User: What surface does this minibinder cover on its target, a DUF4332 domain-containing protein from Geminicoccaceae?

Target: MAQDPSRSDWPAWSLPISKLRGVPQTARVRLKSRRITNCGQLLAAAAVAERRQSLARATGIDPLVLEAVVRRADMSRVNGIGAVFGMMLEELDILDVGALARQDPARLHGSLRDYNRQERIARRSPTPEEVEDWVRQARALPQVVTCPEEEPSS

Starting binder: MSFFERFLDRLERYRPYFSSEEAYEEMLREFRRRFRSARRVKGGELSERSARRRAVAFLMWVLSEEEQ

The two are predicted to dock like this:
Amino acid sequence: MAQDPSRSDWPAWSLPISKLRGVPQTARVRLKSRRITNCGQLLAAAAVAERRQSLARATGIDPLVLEAVVRRADMSRVNGIGAVFGMMLEELDILDVGALARQDPARLHGSLRDYNRQERIARRSPTPEEVEDWVRQARALPQVVTCPEEEPSS
Amino acid sequence: MSFFERFLDRLERYRPYFSSEEAYEEMLREFRRRFRSARRVKGGELSERSARRRAVAFLMWVLSEEEQ
Repeated sequence: MAQDPSRSDWPAWSLPISKLRGVPQTARVRLKSRRITNCGQLLAAAAVAERRQSLARATGIDPLVLEAVVRRADMSRVNGIGAVFGMMLEELDILDVGALARQDPARLHGSLRDYNRQERIARRSPTPEEVEDWVRQARALPQVVTCPEEEPSS
Repeated sequence: MSFFERFLDRLERYRPYFSSEEAYEEMLREFRRRFRSARRVKGGELSERSARRRAVAFLMWVLSEEEQ
């Protein structure tokens, strides 16, 4: 019955950066030279905006590209989204686990369905149960990504 | 200068990643199309912050396609 406490890993954190959608090879190579090859390592090094900015300077990776890679790494911690639905979430400005956790599942489902009905990028829209599960997962995960430009306009 | 023009200026540093001027210009046309579509989804004007993030996500996607 005794479980190894270290086994409470988040499988998405061990996901190789090479499996993330749309990560340029030059960015992956520069991260690898700093021994950052999976999403957990990337989030540890760069989820906090100030640390991310330092990493961008040290690696020469465009800060906006690095931010996008970090946000995709963060979102990959949520199982069941997939590449197409993940792209839809990004189009709705839901870019990381924190943003997803703040969503109302029913409202989010409606927005995703309306988006897919209009844009027709997926063969099916996510079900209400799928969206509820994503939000539940997000709410259970540590919210680690920060962004200096998240301050409200006004 | 508009956000769109400022961001196009930033995209110029990535021009060498494309196999031809035609490929780069096709990418720009697709970016414009998707930018307009995103405005429809959001129900109006995108904030500069939101537009910037979408533009970078698009660029990353395009660059990944060119590397394959």

Model: The site spans several helices and loops, mixing charged and hydrophobic side chains. The starting binder has no reliable placement there. All structures and binding effects here are computed, with nothing made or measured.

User: What happens with R to Q at binder position 40 and E to A at 67?

Model: Predicted binding is essentially unchanged. Removing these charges from helices 2 and 3 leaves the placement uncertain, so the start stays.

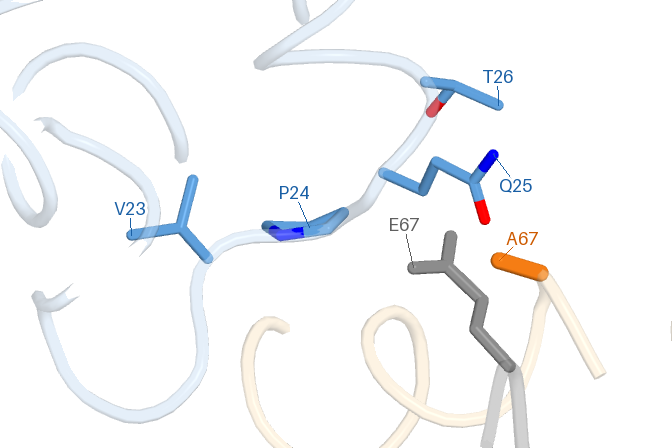
E to A at position 67 with target V23, P24, Q25 and T26; old side chains are gray, new ones orange and target residues blue. Only one of the repeated predictions is pictured each time, with dashes for its possible hydrogen bonds; the text goes by what most predictions agree on, which may be fewer bonds.

User: And Y to Q at 14, A to E at 57 and L to S at 63?

Model: This candidate scores below the start. Helices 1 and 3 become more polar, but without a dependable pose, contacts cannot explain why.

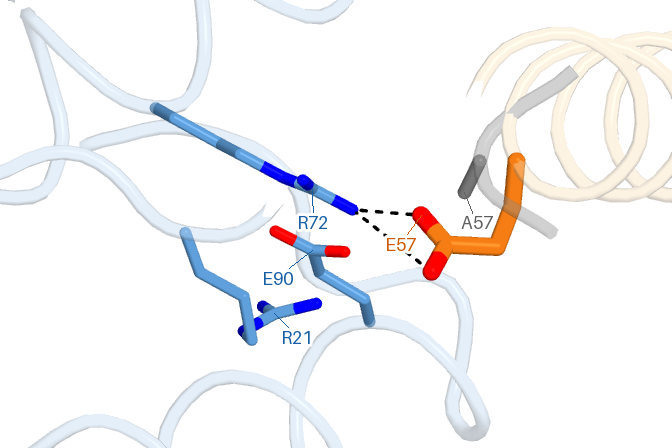
A to E at position 57, with target R21, R72 and E90.

User: R to H at 13, Y to H at 14 and R to N at 40?

Model: It scores about level with the start, which stays. The binder still has no settled position.

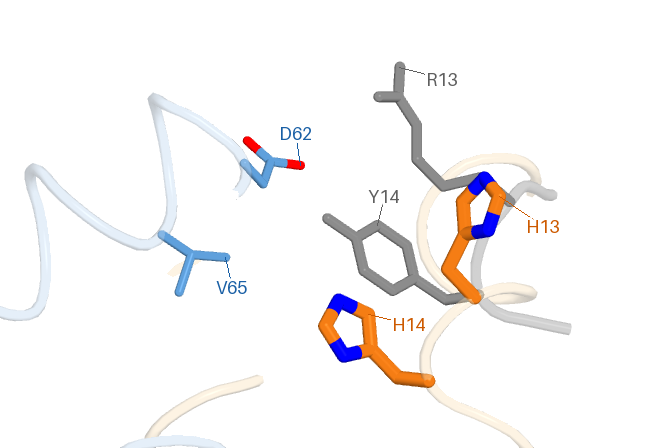
R to H at position 13 and Y to H at 14, with target D62 and V65.

User: R to K at 54 and E to M at 67?

Model: These helix 3 changes leave predicted binding much the same. No trustworthy contacts emerge, and neither is kept.

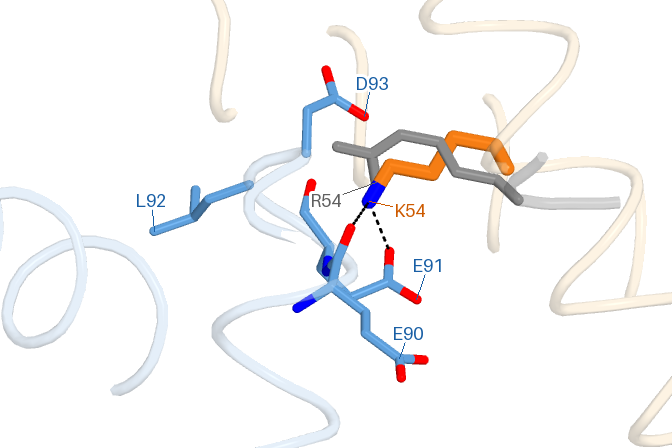
R to K at position 54, with target E90 through D93.

User: S to T at 37 and Q to R at 68?

Model: Predicted binding is greatly improved, making this the best design so far. A defined pose appears, with binder T37 in helix 2 resting against target Y115, Q118 and E119 and hydrogen bonding to E119. Threonine's extra methyl may help it fit. The binder's terminal R68 lies near target R21, a like charge with no obvious benefit, though neither change is tried alone.

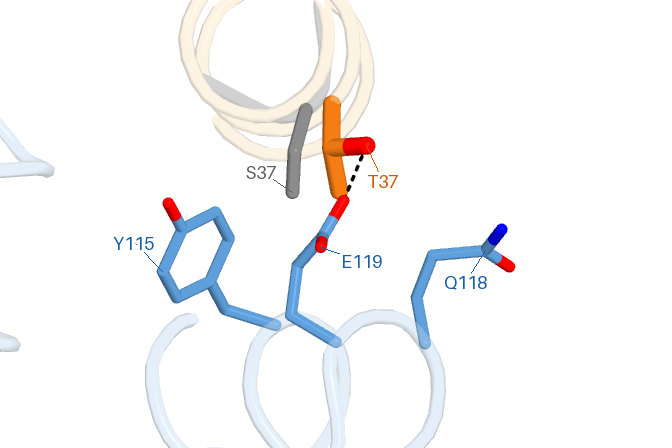
S to T at position 37, with target Y115, Q118 and E119, the old binder laid onto the new pose.

User: K to I at 42, S to Q at 50 and M to A at 60?

Model: Together they are expected to hurt. Binder I42 still touches target L92 but loses lysine's hydrogen bond to its backbone, while binder Q50 keeps a hydrogen bond to target D93. Alanine at 60 gives up most of methionine's packing on target G22, P24, V65 and A68. The cause is not isolated.

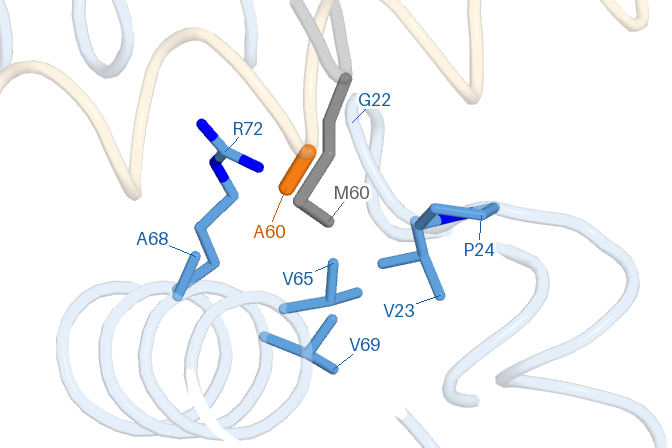
M to A at position 60, with target G22, P24, V65 and A68.

User: R to Q at 13, P to E at 16 and A to G at 57?

Model: This candidate is predicted to bind far more weakly. Position 13 loses its salt bridge to target D62, and binder Y14 stops packing there. Position 16 makes no lasting contact either way. Binder G57 retains the backbone hydrogen bond to target R72, but glycine may loosen helix 3.

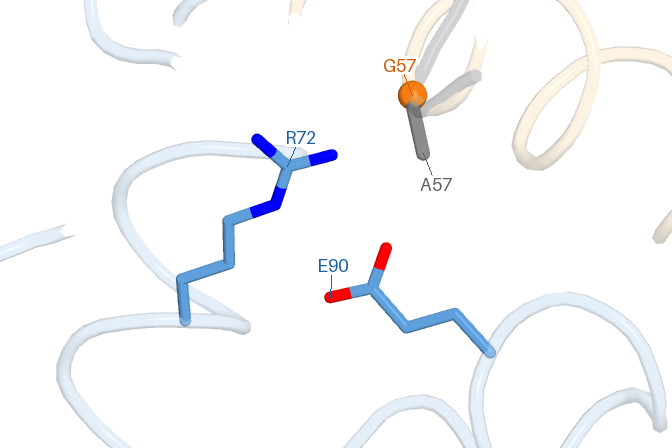
A to G at position 57, with target R72 and E90.

User: R to S at 13, R to K at 49 and E to D at 67?

Model: Predicted binding is sharply reduced, and the pose becomes uncertain. Binder R13 had paired with target D62, whereas binder R49 and E67 contributed little contact. The responsible change is unclear.

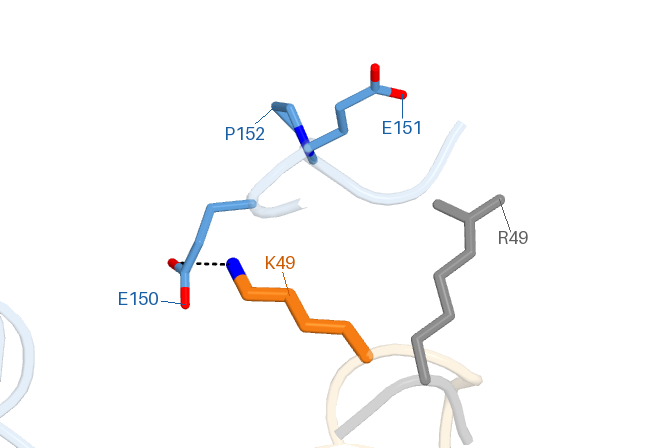
R to K at position 49, with target E150, E151 and P152.

User: R to N at 34, A to V at 57 and M to E at 60?

Model: It scores far below the best design so far, with no reliable pose. Binder R34 had formed a salt bridge with target E91, which asparagine cannot replace. Valine may crowd target R72, and glutamate brings charge to methionine's largely nonpolar patch.

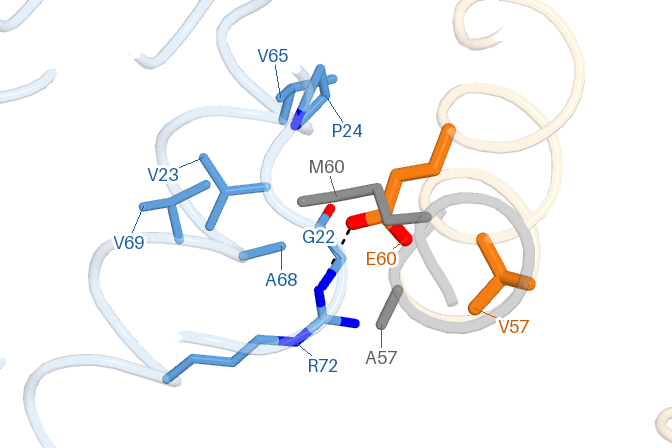
A to V at position 57 and M to E at 60, with target P24, V65, A68 and R72.

User: R to K at 10, L to I at 46 and R to M at 49?

Model: Predicted binding is improved, and all three carry forward. Binder M49 packs against target L64 and E150, where arginine had no stable contact, plausibly because methionine suits the leucine. Position 10 stays out of contact, and loop position 46 lets go of target L92 and D93.

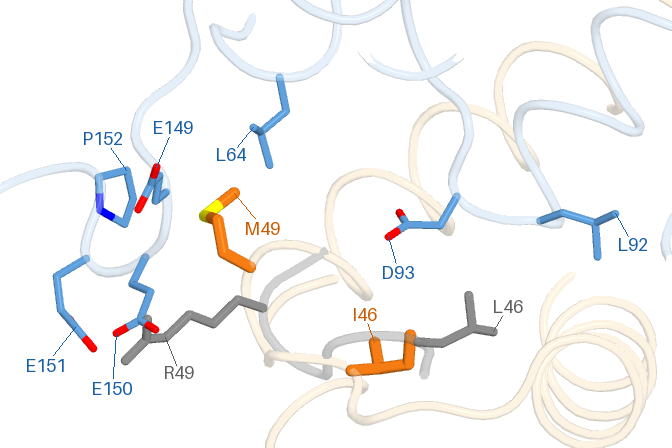
L to I at position 46 and R to M at 49, with target L64, L92, D93 and E150.

User: V to I at 41, K to I at 42 and S to Q at 50?

Model: This candidate is predicted to bind more tightly and becomes the best design so far. Binder I41 meets target S111, D114 and Y115 as valine did, perhaps more snugly. Binder I42 extends its packing from target L92 to D93. Position 50 loses its hydrogen bond to D93, but binder R39 and R54 gain salt bridges there. The changes at 42 and 50 also appeared in a weaker candidate, so context seems to matter.

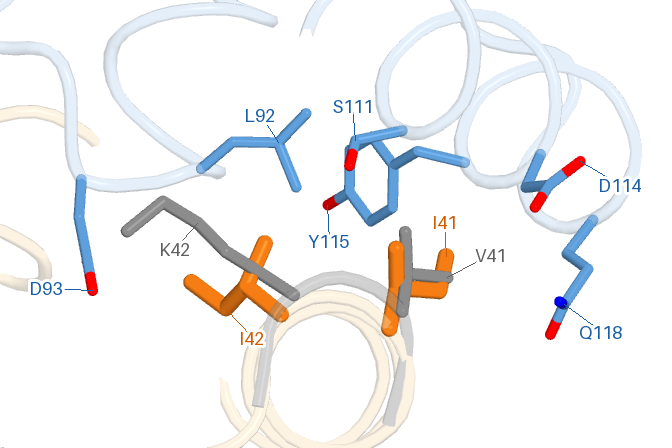
V to I at position 41 and K to I at 42, with target L92, D93, S111, D114 and Y115.

User: R to Q at 13, Y to E at 17 and M to A at 60?

Model: Predicted binding is about unchanged, so none is kept. The salt bridge from 13 to target D62 goes, and position 17 remains peripheral. Alanine at 60 retains only target P24, while new packing by binder W61 on target R72 may compensate.

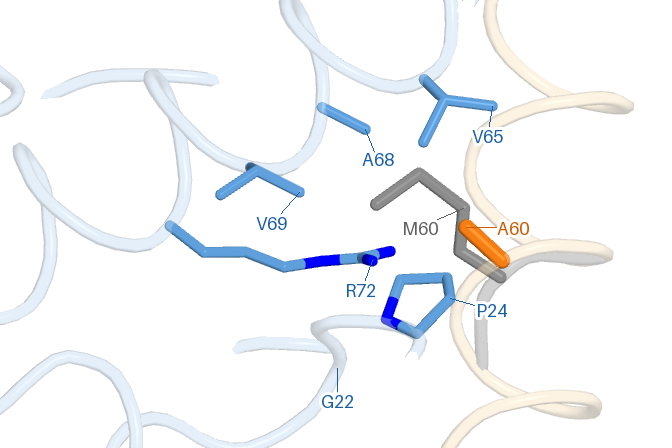
M to A at position 60, with target P24, V65, A68 and R72.

User: R to Q at 13, Y to F at 14 and A to G at 57?

Model: This combination is expected to hurt. Positions 13 and 14 both lose target D62, and phenylalanine lacks the hydroxyl for tyrosine's hydrogen bond. Binder G57 again keeps its backbone bond to target R72, though added flexibility could cost something.

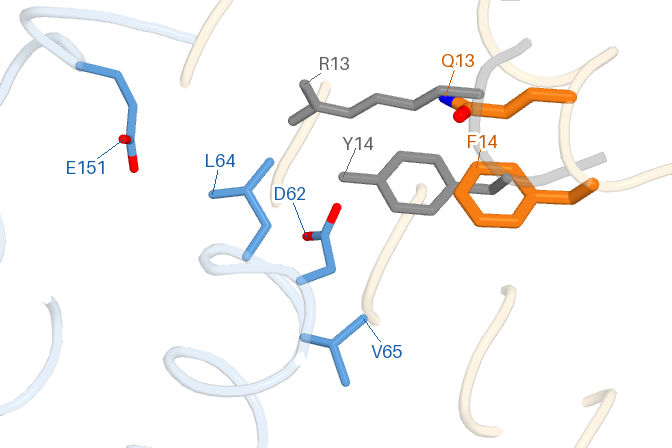
R to Q at position 13 and Y to F at 14, with target D62, L64 and V65.

User: Just R to Q at 13 and M to A at 60?

Model: It scores roughly level with the best design so far, which stays. Losing the salt bridge to target D62 and packing on target V65 and A68 seems tolerable. That suggests the earlier drops involving Q13 owe more to accompanying changes, such as the shared glycine at 57.

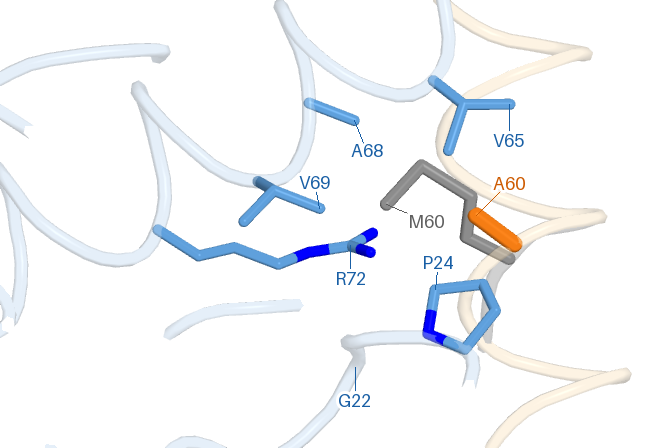
M to A at position 60, with target P24, V65 and A68.

User: Q to K at 50, R to D at 52 and E to I at 67?

Model: Predicted binding is greatly reduced. Binder K50 gains a salt bridge to target D93, but binder R39 loses its own. Aspartate at 52 gives up arginine's salt bridge to target E151 and most packing on target L64, and may be repelled by the acidic tail. Isoleucine at 67 loses glutamate's contacts with target P24 and Q25, including a hydrogen bond to the Q25 backbone.

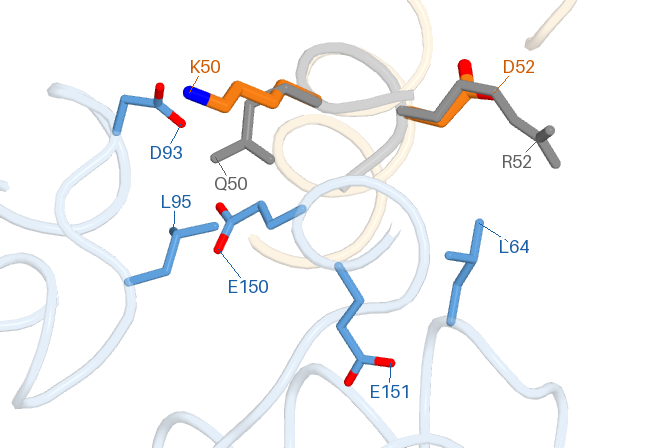
Q to K at position 50 and R to D at 52, with target L64, D93 and E151.

User: R to K at 33 and R to Y at 54?

Model: This candidate scores far below the best design so far. Binder K33 preserves the salt bridge to target E119. Binder Y54 packs on target E91 and D93 but loses arginine's salt bridge to D93 and hydrogen bonds to the E90 and E91 backbone, making it the likelier cause.

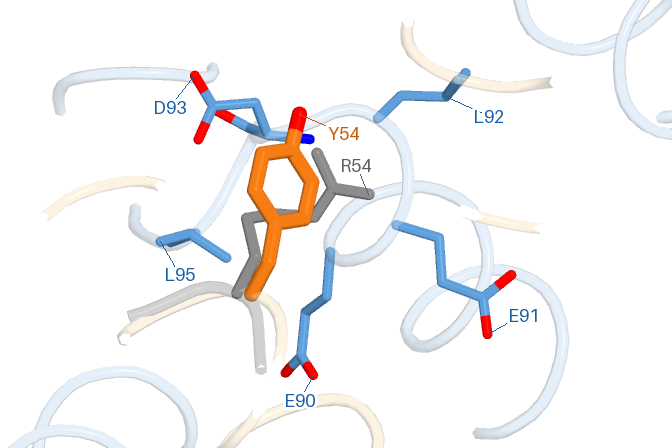
R to Y at position 54, with target E90, E91 and D93.

User: Which design is best overall, and what does this target want?

Model: The best carries K10, T37, I41, I42, I46, M49, Q50 and R68, and is predicted to bind far more tightly than the start: MSFFERFLDKLERYRPYFSSEEAYEEMLREFRRRFRTARRIIGGEISEMQARRRAVAFLMWVLSEEER

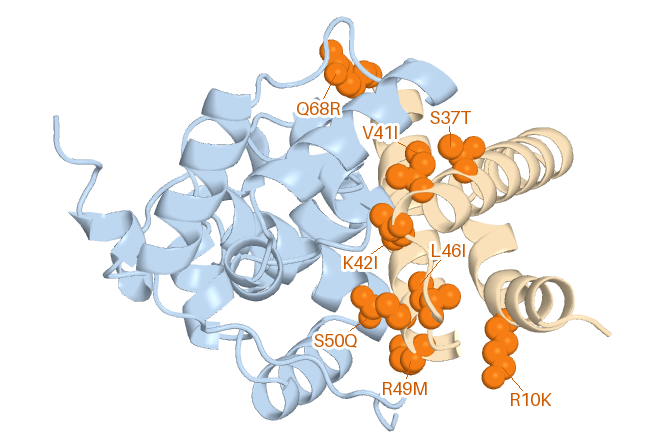
The final complex, with the target pale blue, the binder pale orange and side chains differing from the start as orange spheres.

The predictions favor positive binder side chains facing target acids: position 33 at E119, R34 at E91, R39 and R54 at D93, and R52 at E151. They also favor threonine at 37 and hydrophobic residues at 41, 42 and 49, covering target Y115, L92 and L64. Binder Y14 and E67 supply hydrogen bonds, while R13 and M60 appear less essential. Most changes come in groups, so these preferences are inferred, but the predictions argue against acids at 52 or 60, glycine or valine at 57, and tyrosine in place of binder R54.